# Fitting a minibinder to the loops of a Streptomyces amidase domain-containing protein

The surface covered by the binder is a stretch of loops, where aromatic side chains lie among small polar residues and exposed backbone groups. It belongs to an amidase domain-containing protein from Streptomyces, and the sequence used may be one domain of that protein.

Target sequence: MSPSPTTRRQGRPSPPRPQRDPRWPPSRPTARAHPPTTPGPSQWARTVSPFRRHRRQASALRRTSTGRARQAGAYNNAGRIHREYGAKNCTNFVSKAMYYGGRMKMRTGWYSSDKVWWRNPTFSWVPKNSHTWSAAENLRRHFDYRQKYYITQTYNLRAGDILLFRWQGASRYDHAAVATGNNQGAVRIAQHGYSAHDALSSVISRNRADRTPIASIIAIRPVGA

Starting binder, 63 residues: GPREFIRRLVREAPRELAIEYLQHQLNGGSLEPVPDDDEDDYDPASREFRAAARRALAYLKSQ

The predicted pose of the binder on its target:
Amino acid sequence: MSPSPTTRRQGRPSPPRPQRDPRWPPSRPTARAHPPTTPGPSQWARTVSPFRRHRRQASALRRTSTGRARQAGAYNNAGRIHREYGAKNCTNFVSKAMYYGGRMKMRTGWYSSDKVWWRNPTFSWVPKNSHTWSAAENLRRHFDYRQKYYITQTYNLRAGDILLFRWQGASRYDHAAVATGNNQGAVRIAQHGYSAHDALSSVISRNRADRTPIASIIAIRPVGA
Amino acid sequence: GPREFIRRLVREAPRELAIEYLQHQLNGGSLEPVPDDDEDDYDPASREFRAAARRALAYLKSQ
């Protein structure tokens, strides 16, 4: 499990230079929207009036979602490509937006555990990040251990939602993007190597032409740290 | 495994870089200490890793 000085994720499909045309599949196989099963409002009402507490929490959630979207957009708009991992940089891009823009806290620990999420660029033979930081499938699994909503309808997507893509024939998710806006179903995204605020529908159309159709998209709205 | 990785780190890495790596892991990815009480119940492999990391860090700092 702990390979010698060079740590590499095994078995992950490796798109050659990203095709950048993911296809939008139907909202399946993402799980049907489940009502949030958050702790009861009474837990939160003890420190503030119920009305003010709900408004403050909703405002905080909007700010972290906006932060993720703004950070991802800024990365693309500045022409900066954070290419620490070459062609497999799509998840690192999203994780940076989540950390720097969305203020999600790292969880350190054994680098291959799906329960952790961290990055520490350092000397050569030690892992520089958890698998969940740089691989879409492991990031998807990491969210089993984070507070979140799954978004199952395109028109419900919002800026800051995380999109994870699995193409047809693959068993693992291996692309990631951040939604940067949604105008009545016209969703825009930021992802590594594409223009900021690209139309999701255009990205899907290009991916179909490239013969790598998307089999599934899972959309996650992180809530909390 | 986690213990073998930590032994290799202590053996092969430059001391100051090993200390920085272990401190980052034990501080939860920040420069400030964080409670780790719920994380060990949360992930047994990380519990083993973190326990070995604490011992290694103490050893390296004592050198």

All structures and binding effects described here come from computation, not from measurement.

The binder has three helices. At the start, its first helix rests against target W110, W125 and neighboring residues. Its second reaches T108, W118 and F123, its third lies on G109 and W110, and the loop before the third meets S113 and K115. Each round edits the working design, the best so far, and is compared with it.

## The second helix and its surroundings

Round 1 changes H to W at position 24, in the binder's second helix, and the edit is favored by the calculation. The histidine packs only against target N120, whereas the tryptophan also reaches M106, T108, W118 and R119. Its larger ring probably covers surface that histidine leaves exposed. Elsewhere, binder E20 and Y21 gain contact with target F123 as L9 loses it, and A13 meets target W125 as F5 and R8 leave it. W24 joins the working design.

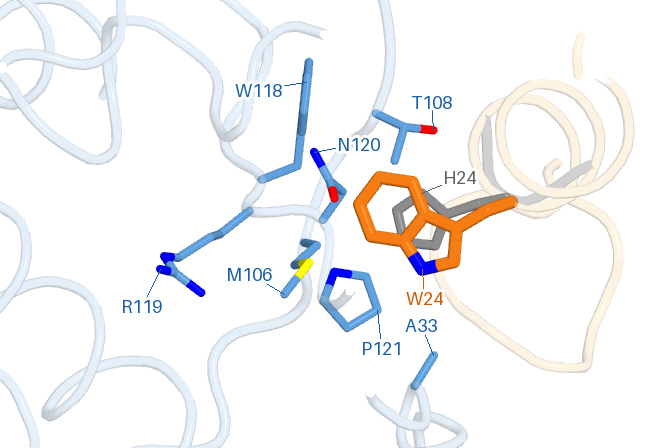
H to W at position 24 near target M106, T108, W118 and N120, with the old binder laid onto the new pose, the old side chain gray, the new one orange and target residues blue. Each close-up shows one of several predicted models, with close polar atoms joined by dashes; some don't hold up in repeat predictions, and the text doesn't count them.

Round 2 combines Q to D at position 25 with S to L at position 30, and the pair underperforms badly in silico. No reliable binding arrangement emerges. Binder Q25 had packed against target T108 and W118 and formed hydrogen bonds with T108 and the G109 backbone, while S30, in a loop, had no lasting contact. The shorter, charged aspartate may be unable to replace glutamine, but the two effects cannot be separated. Neither edit is kept.

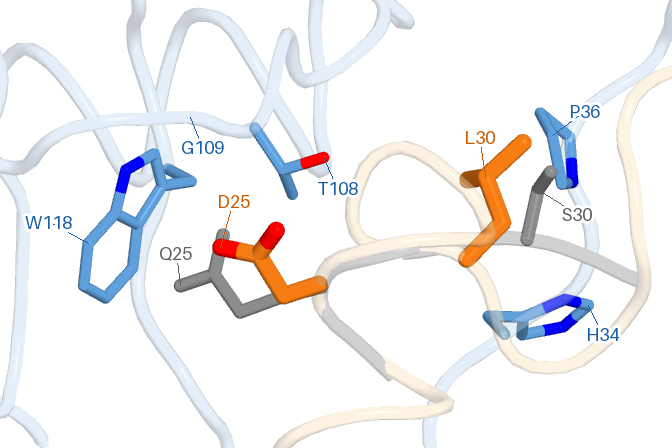
Q to D at position 25 and S to L at position 30, laid onto the earlier pose near target T108, G109 and W118.

## Around target G109, W110 and K115

In round 3, F to D at position 49 is strongly disfavored by the calculation, which cannot place the variant with confidence. Binder F49, in the third helix, lies on target G109 and W110. Glycine has no side chain, so a flat ring can approach it closely, and aspartate would put a charge on this largely nonpolar patch. F49 stays.

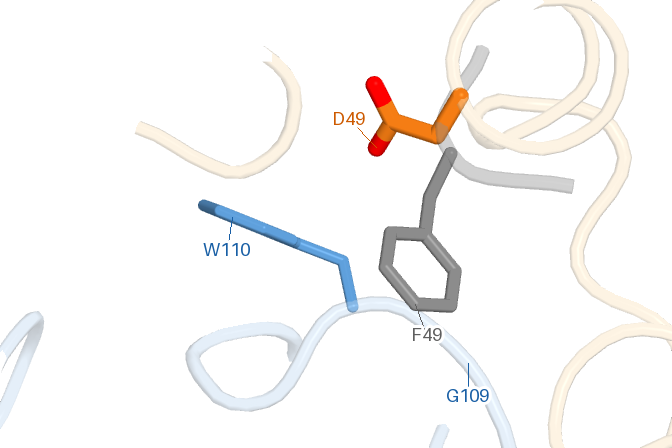
F to D at position 49, laid onto the earlier pose beside target G109 and W110.

Round 4 tries F to T at position 49, and this variant is predicted to bind far more weakly. Again there is no dependable model of the complex. Since threonine is neutral, charge alone cannot account for both results; loss of the broad ring against target G109 and W110 is a likelier common cause. The edit is dropped.

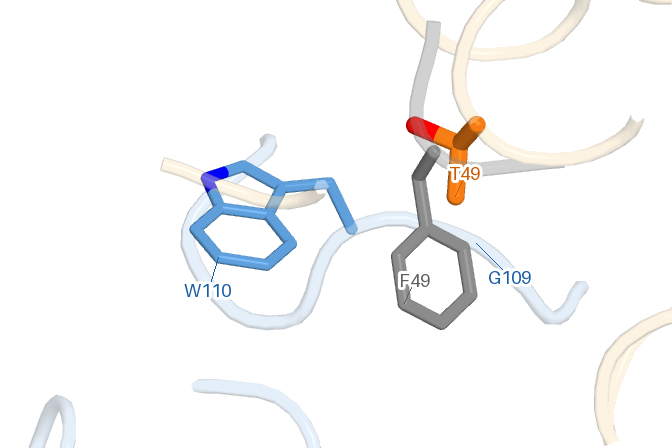
F to T at position 49, laid onto the earlier pose beside target G109 and W110.

Round 5 makes D to I at position 43, which underperforms by a wide margin in silico. The aspartate, in the binder loop before the third helix, hydrogen-bonds to target S113 and packs against K115. Isoleucine cannot make that bond and meets R107 instead as the binder shifts. Binder D38 gains a salt bridge to target K105, but Y42 loses its backbone bond to K115, and A45 leaves W110. The aspartate, which seems to hold this loop in place, is retained.

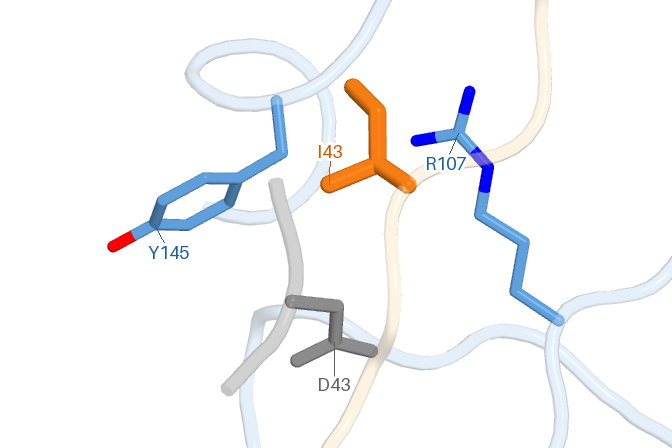
D to I at position 43 near target R107 and Y145, with the old binder laid onto the new pose.

## The edges near target W110, F123 and W125

Round 6 pairs G to M at position 1 with P to L at position 14, and the calculation disfavors them heavily. The binder's position on the target becomes uncertain. Binder G1 had only grazed target W110, and P14 had only grazed W125, so contacts explain little. Proline may shape the turn between the first two helices, although this round cannot isolate it. Both edits are discarded.

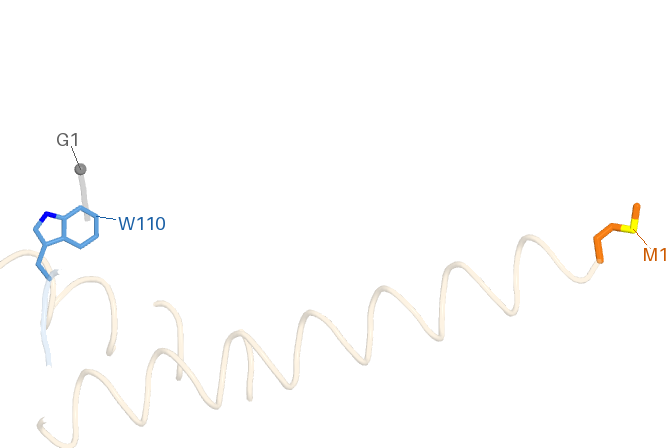
G to M at position 1, laid onto the earlier pose near target W110.

Round 7 brings together E to R at position 20 and L to F at position 31, and the result is predicted to bind more tightly. Binder position 20, in the second helix, packs against target F123 with either residue. In the following loop, L31 had no consistent contact, while F31 reaches target P121 and F123. Aromatic rings pack well against proline, and arginine can lie along a phenyl ring, so either edit could contribute. Both are carried forward.

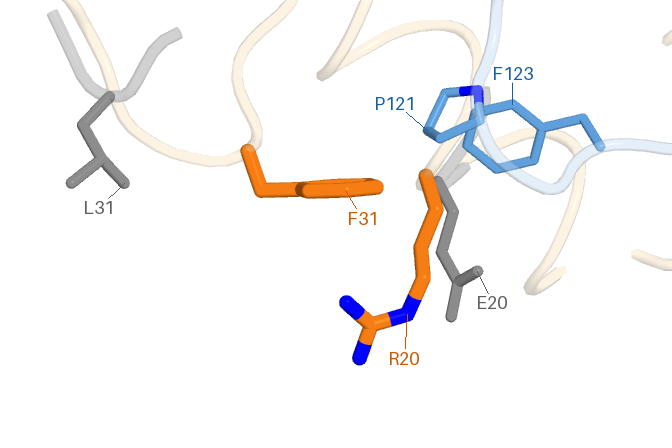
L to F at position 31 and E to R at position 20 near target P121 and F123, with the old binder laid onto the new pose.

## The third helix and the binder's loops

In round 8, S to T at position 46 outperforms the working design in silico. Both residues, in the binder's third helix, pack on target G109 and hydrogen-bond to the W110 backbone. Threonine keeps the hydroxyl and adds a methyl group, which may improve the fit, though its contact partners are unchanged. Nearby, the backbone bond to target K115 passes from binder Y42 to D41. T46 is adopted.

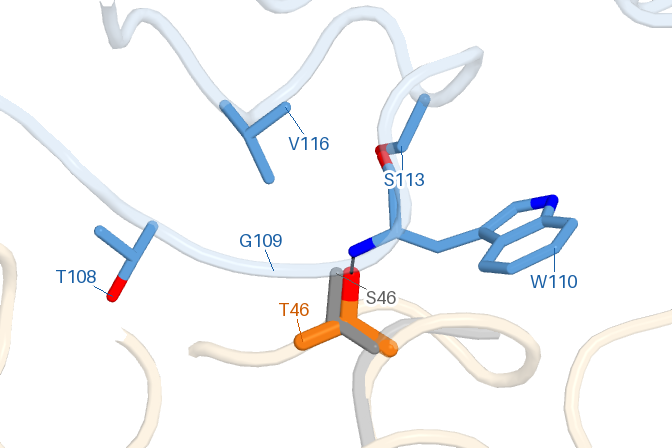
S to T at position 46 among target T108, G109, W110, S113 and V116.

Round 9 joins A to Y at position 13 with T to V at position 46, and predicted binding is much weaker. In the binder's first connecting loop, Y13 keeps alanine's contact with target W125 and adds V126. V46 loses the G109 packing and the bond to W110, only brushing S113 and V116, and binder D41 loses its bond to K115. Valine resembles threonine without the hydroxyl, which makes it the likelier cause, though Y13 may contribute. Neither is kept.

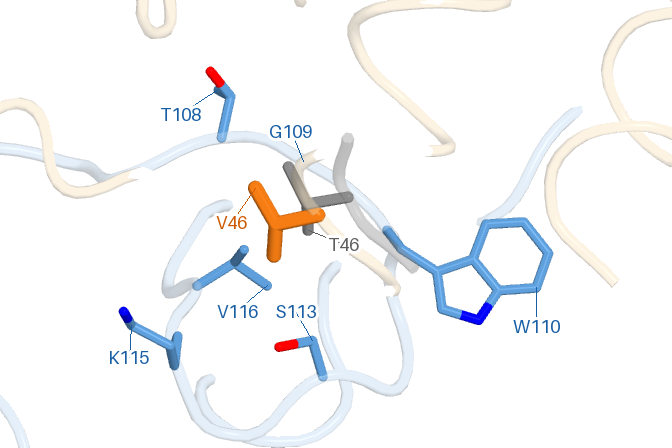
T to V at position 46 near target G109, W110, S113 and V116.

With F to M at position 31, round 10 leaves predicted binding about the same. Binder F31 rests on target P121, whereas methionine makes no persistent contact. That packing therefore seems dispensable, and the gain in round 7 cannot simply be credited to the ring. The working design keeps F31.

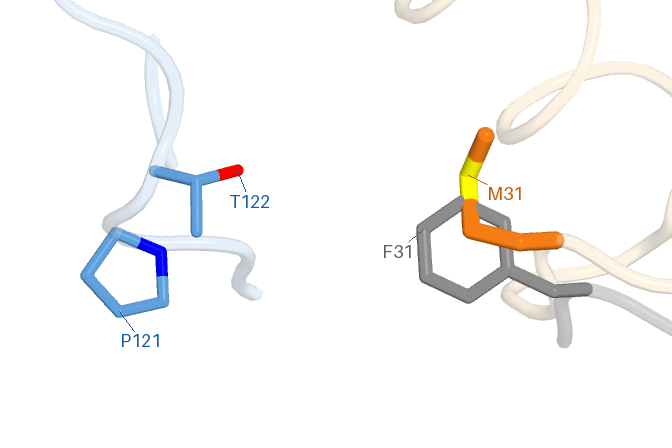
F to M at position 31 near target P121 and T122.

Round 11 tests T to L at position 46 alone, and the calculation strongly disfavors it. Leucine still touches target G109 and also reaches K115, but the bond to the W110 backbone disappears. The binder shifts, and its D41 loses the bond to K115. Together with serine, threonine and valine, this suggests that the site needs a small residue bearing a hydroxyl. T46 remains.

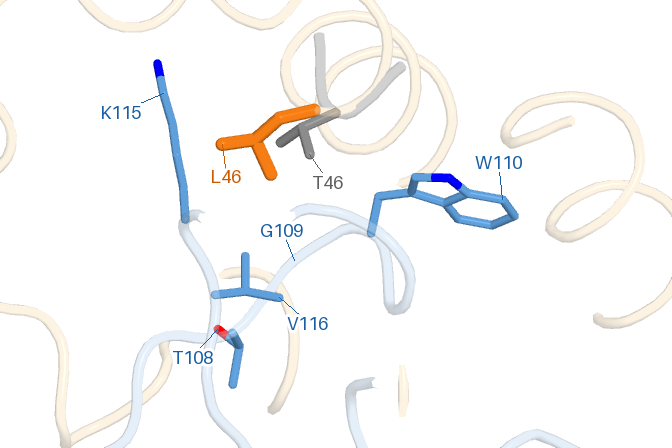
T to L at position 46 near target G109, W110 and K115, with the old binder laid onto the new pose.

## From target W125 to W118

Round 12 changes E to R at position 12, and the variant performs about equally in silico. At the end of the binder's first helix, glutamate scarcely reaches target W125, while arginine packs against it. Arginine often pairs well with tryptophan, but this added contact brings no clear predicted benefit. E12 stays.

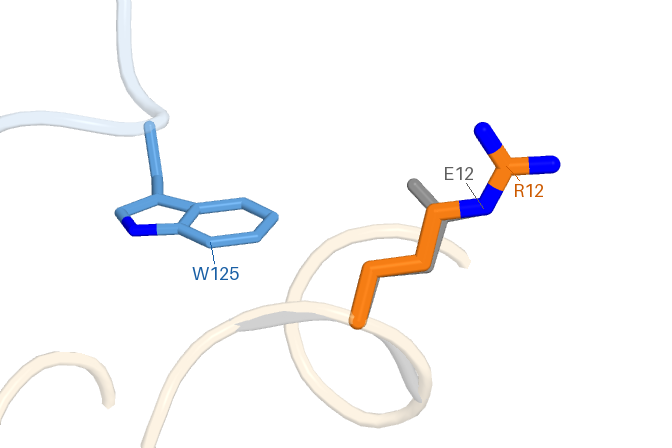
E to R at position 12 beside target W125.

In round 13, P to I at position 14 is predicted to weaken binding greatly. Binder P14 now packs on target W125, and isoleucine does not hold that contact. Farther away, binder P2 and F5 lose target W110, and F5 also loses P127. These losses suggest that the rigid proline helps position the first helix, which would also fit round 6. The edit is rejected.

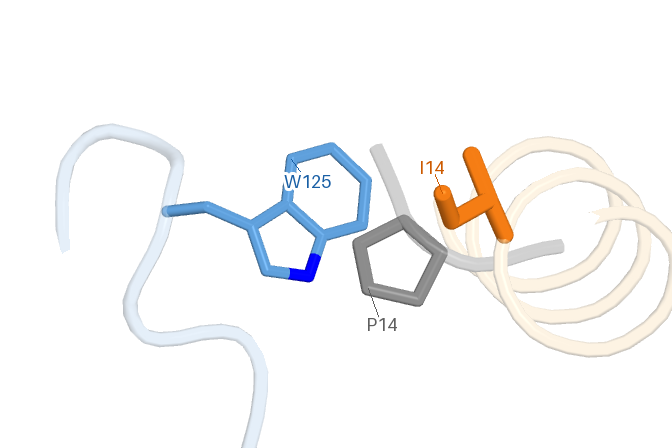
P to I at position 14 near target W125.

Round 14 combines P to F at position 14 with F to L at position 49, and the variant underperforms severely in silico. It has no trustworthy placement on the target. The edits remove the binder's proline beside target W125 and its ring on G109 and W110. Both positions have already proved sensitive, so this does not show whether leucine alone could serve at 49. Neither edit is retained.

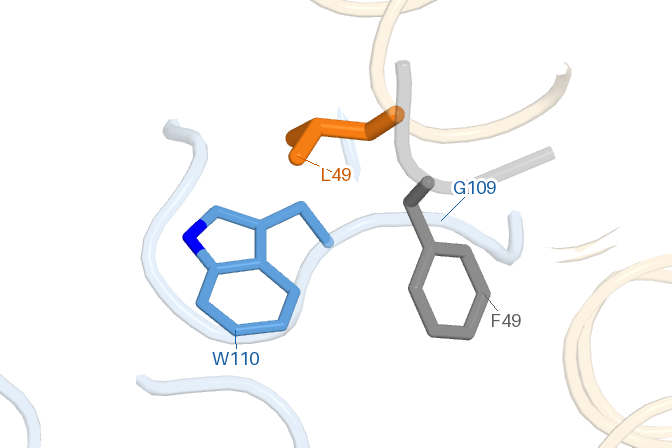
F to L at position 49, laid onto the earlier pose beside target G109 and W110.

Round 15 makes W to M at position 24 and A to E at position 45, a combination heavily disfavored by the calculation. M24 keeps target T108, W118 and N120 but gives up M106, R119 and P121. In the third helix, E45 still touches target W110, placing a charge where alanine had none. The binder shifts, and its D41 loses the bond to K115. Reduced coverage at 24 would fit round 1, but either edit may be responsible, and both are dropped.

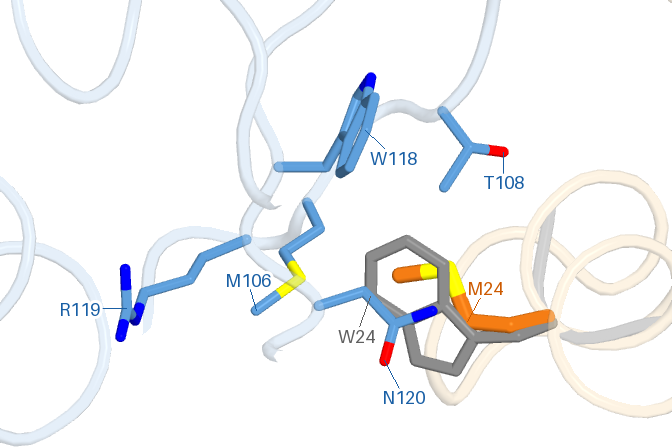
W to M at position 24 near target M106, T108, W118, R119 and N120, with the old binder laid onto the new pose.

## The interface as a whole

The best design is the one reached in round 8, carrying R20, W24, F31 and T46. Its interface is modelled with confidence, and it is predicted to bind far more tightly than the starting binder.

Final sequence: GPREFIRRLVREAPRELAIRYLQWQLNGGSFEPVPDDDEDDYDPATREFRAAARRALAYLKSQ

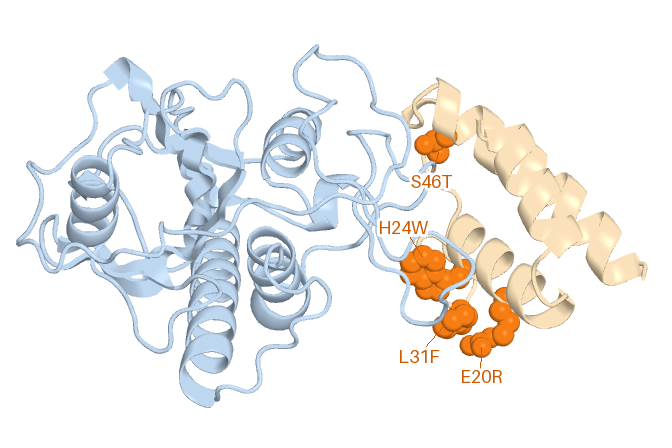
The whole final complex, with the target pale blue, the binder pale orange and side chains that differ from the start shown as orange spheres.

The predictions favor broad rings at two binder positions: tryptophan at 24, spanning target M106, T108 and W118 through P121, and phenylalanine at 49, on G109 and W110. They also favor precise polar contacts, with threonine at 46 bonding to the W110 backbone and aspartate at 43 bonding to S113. Proline is preferred at 14, beside target W125. Binder Q25 also hydrogen-bonds to the target, though its contribution is never isolated.

The outer positions appear more tolerant, accepting glutamate or arginine at 12 and phenylalanine or methionine at 31. By these calculations, a design for this target should avoid small polar residues at 49, replacing the proline at 14, and trading the hydrogen bonds at 43 or 46 for nonpolar bulk.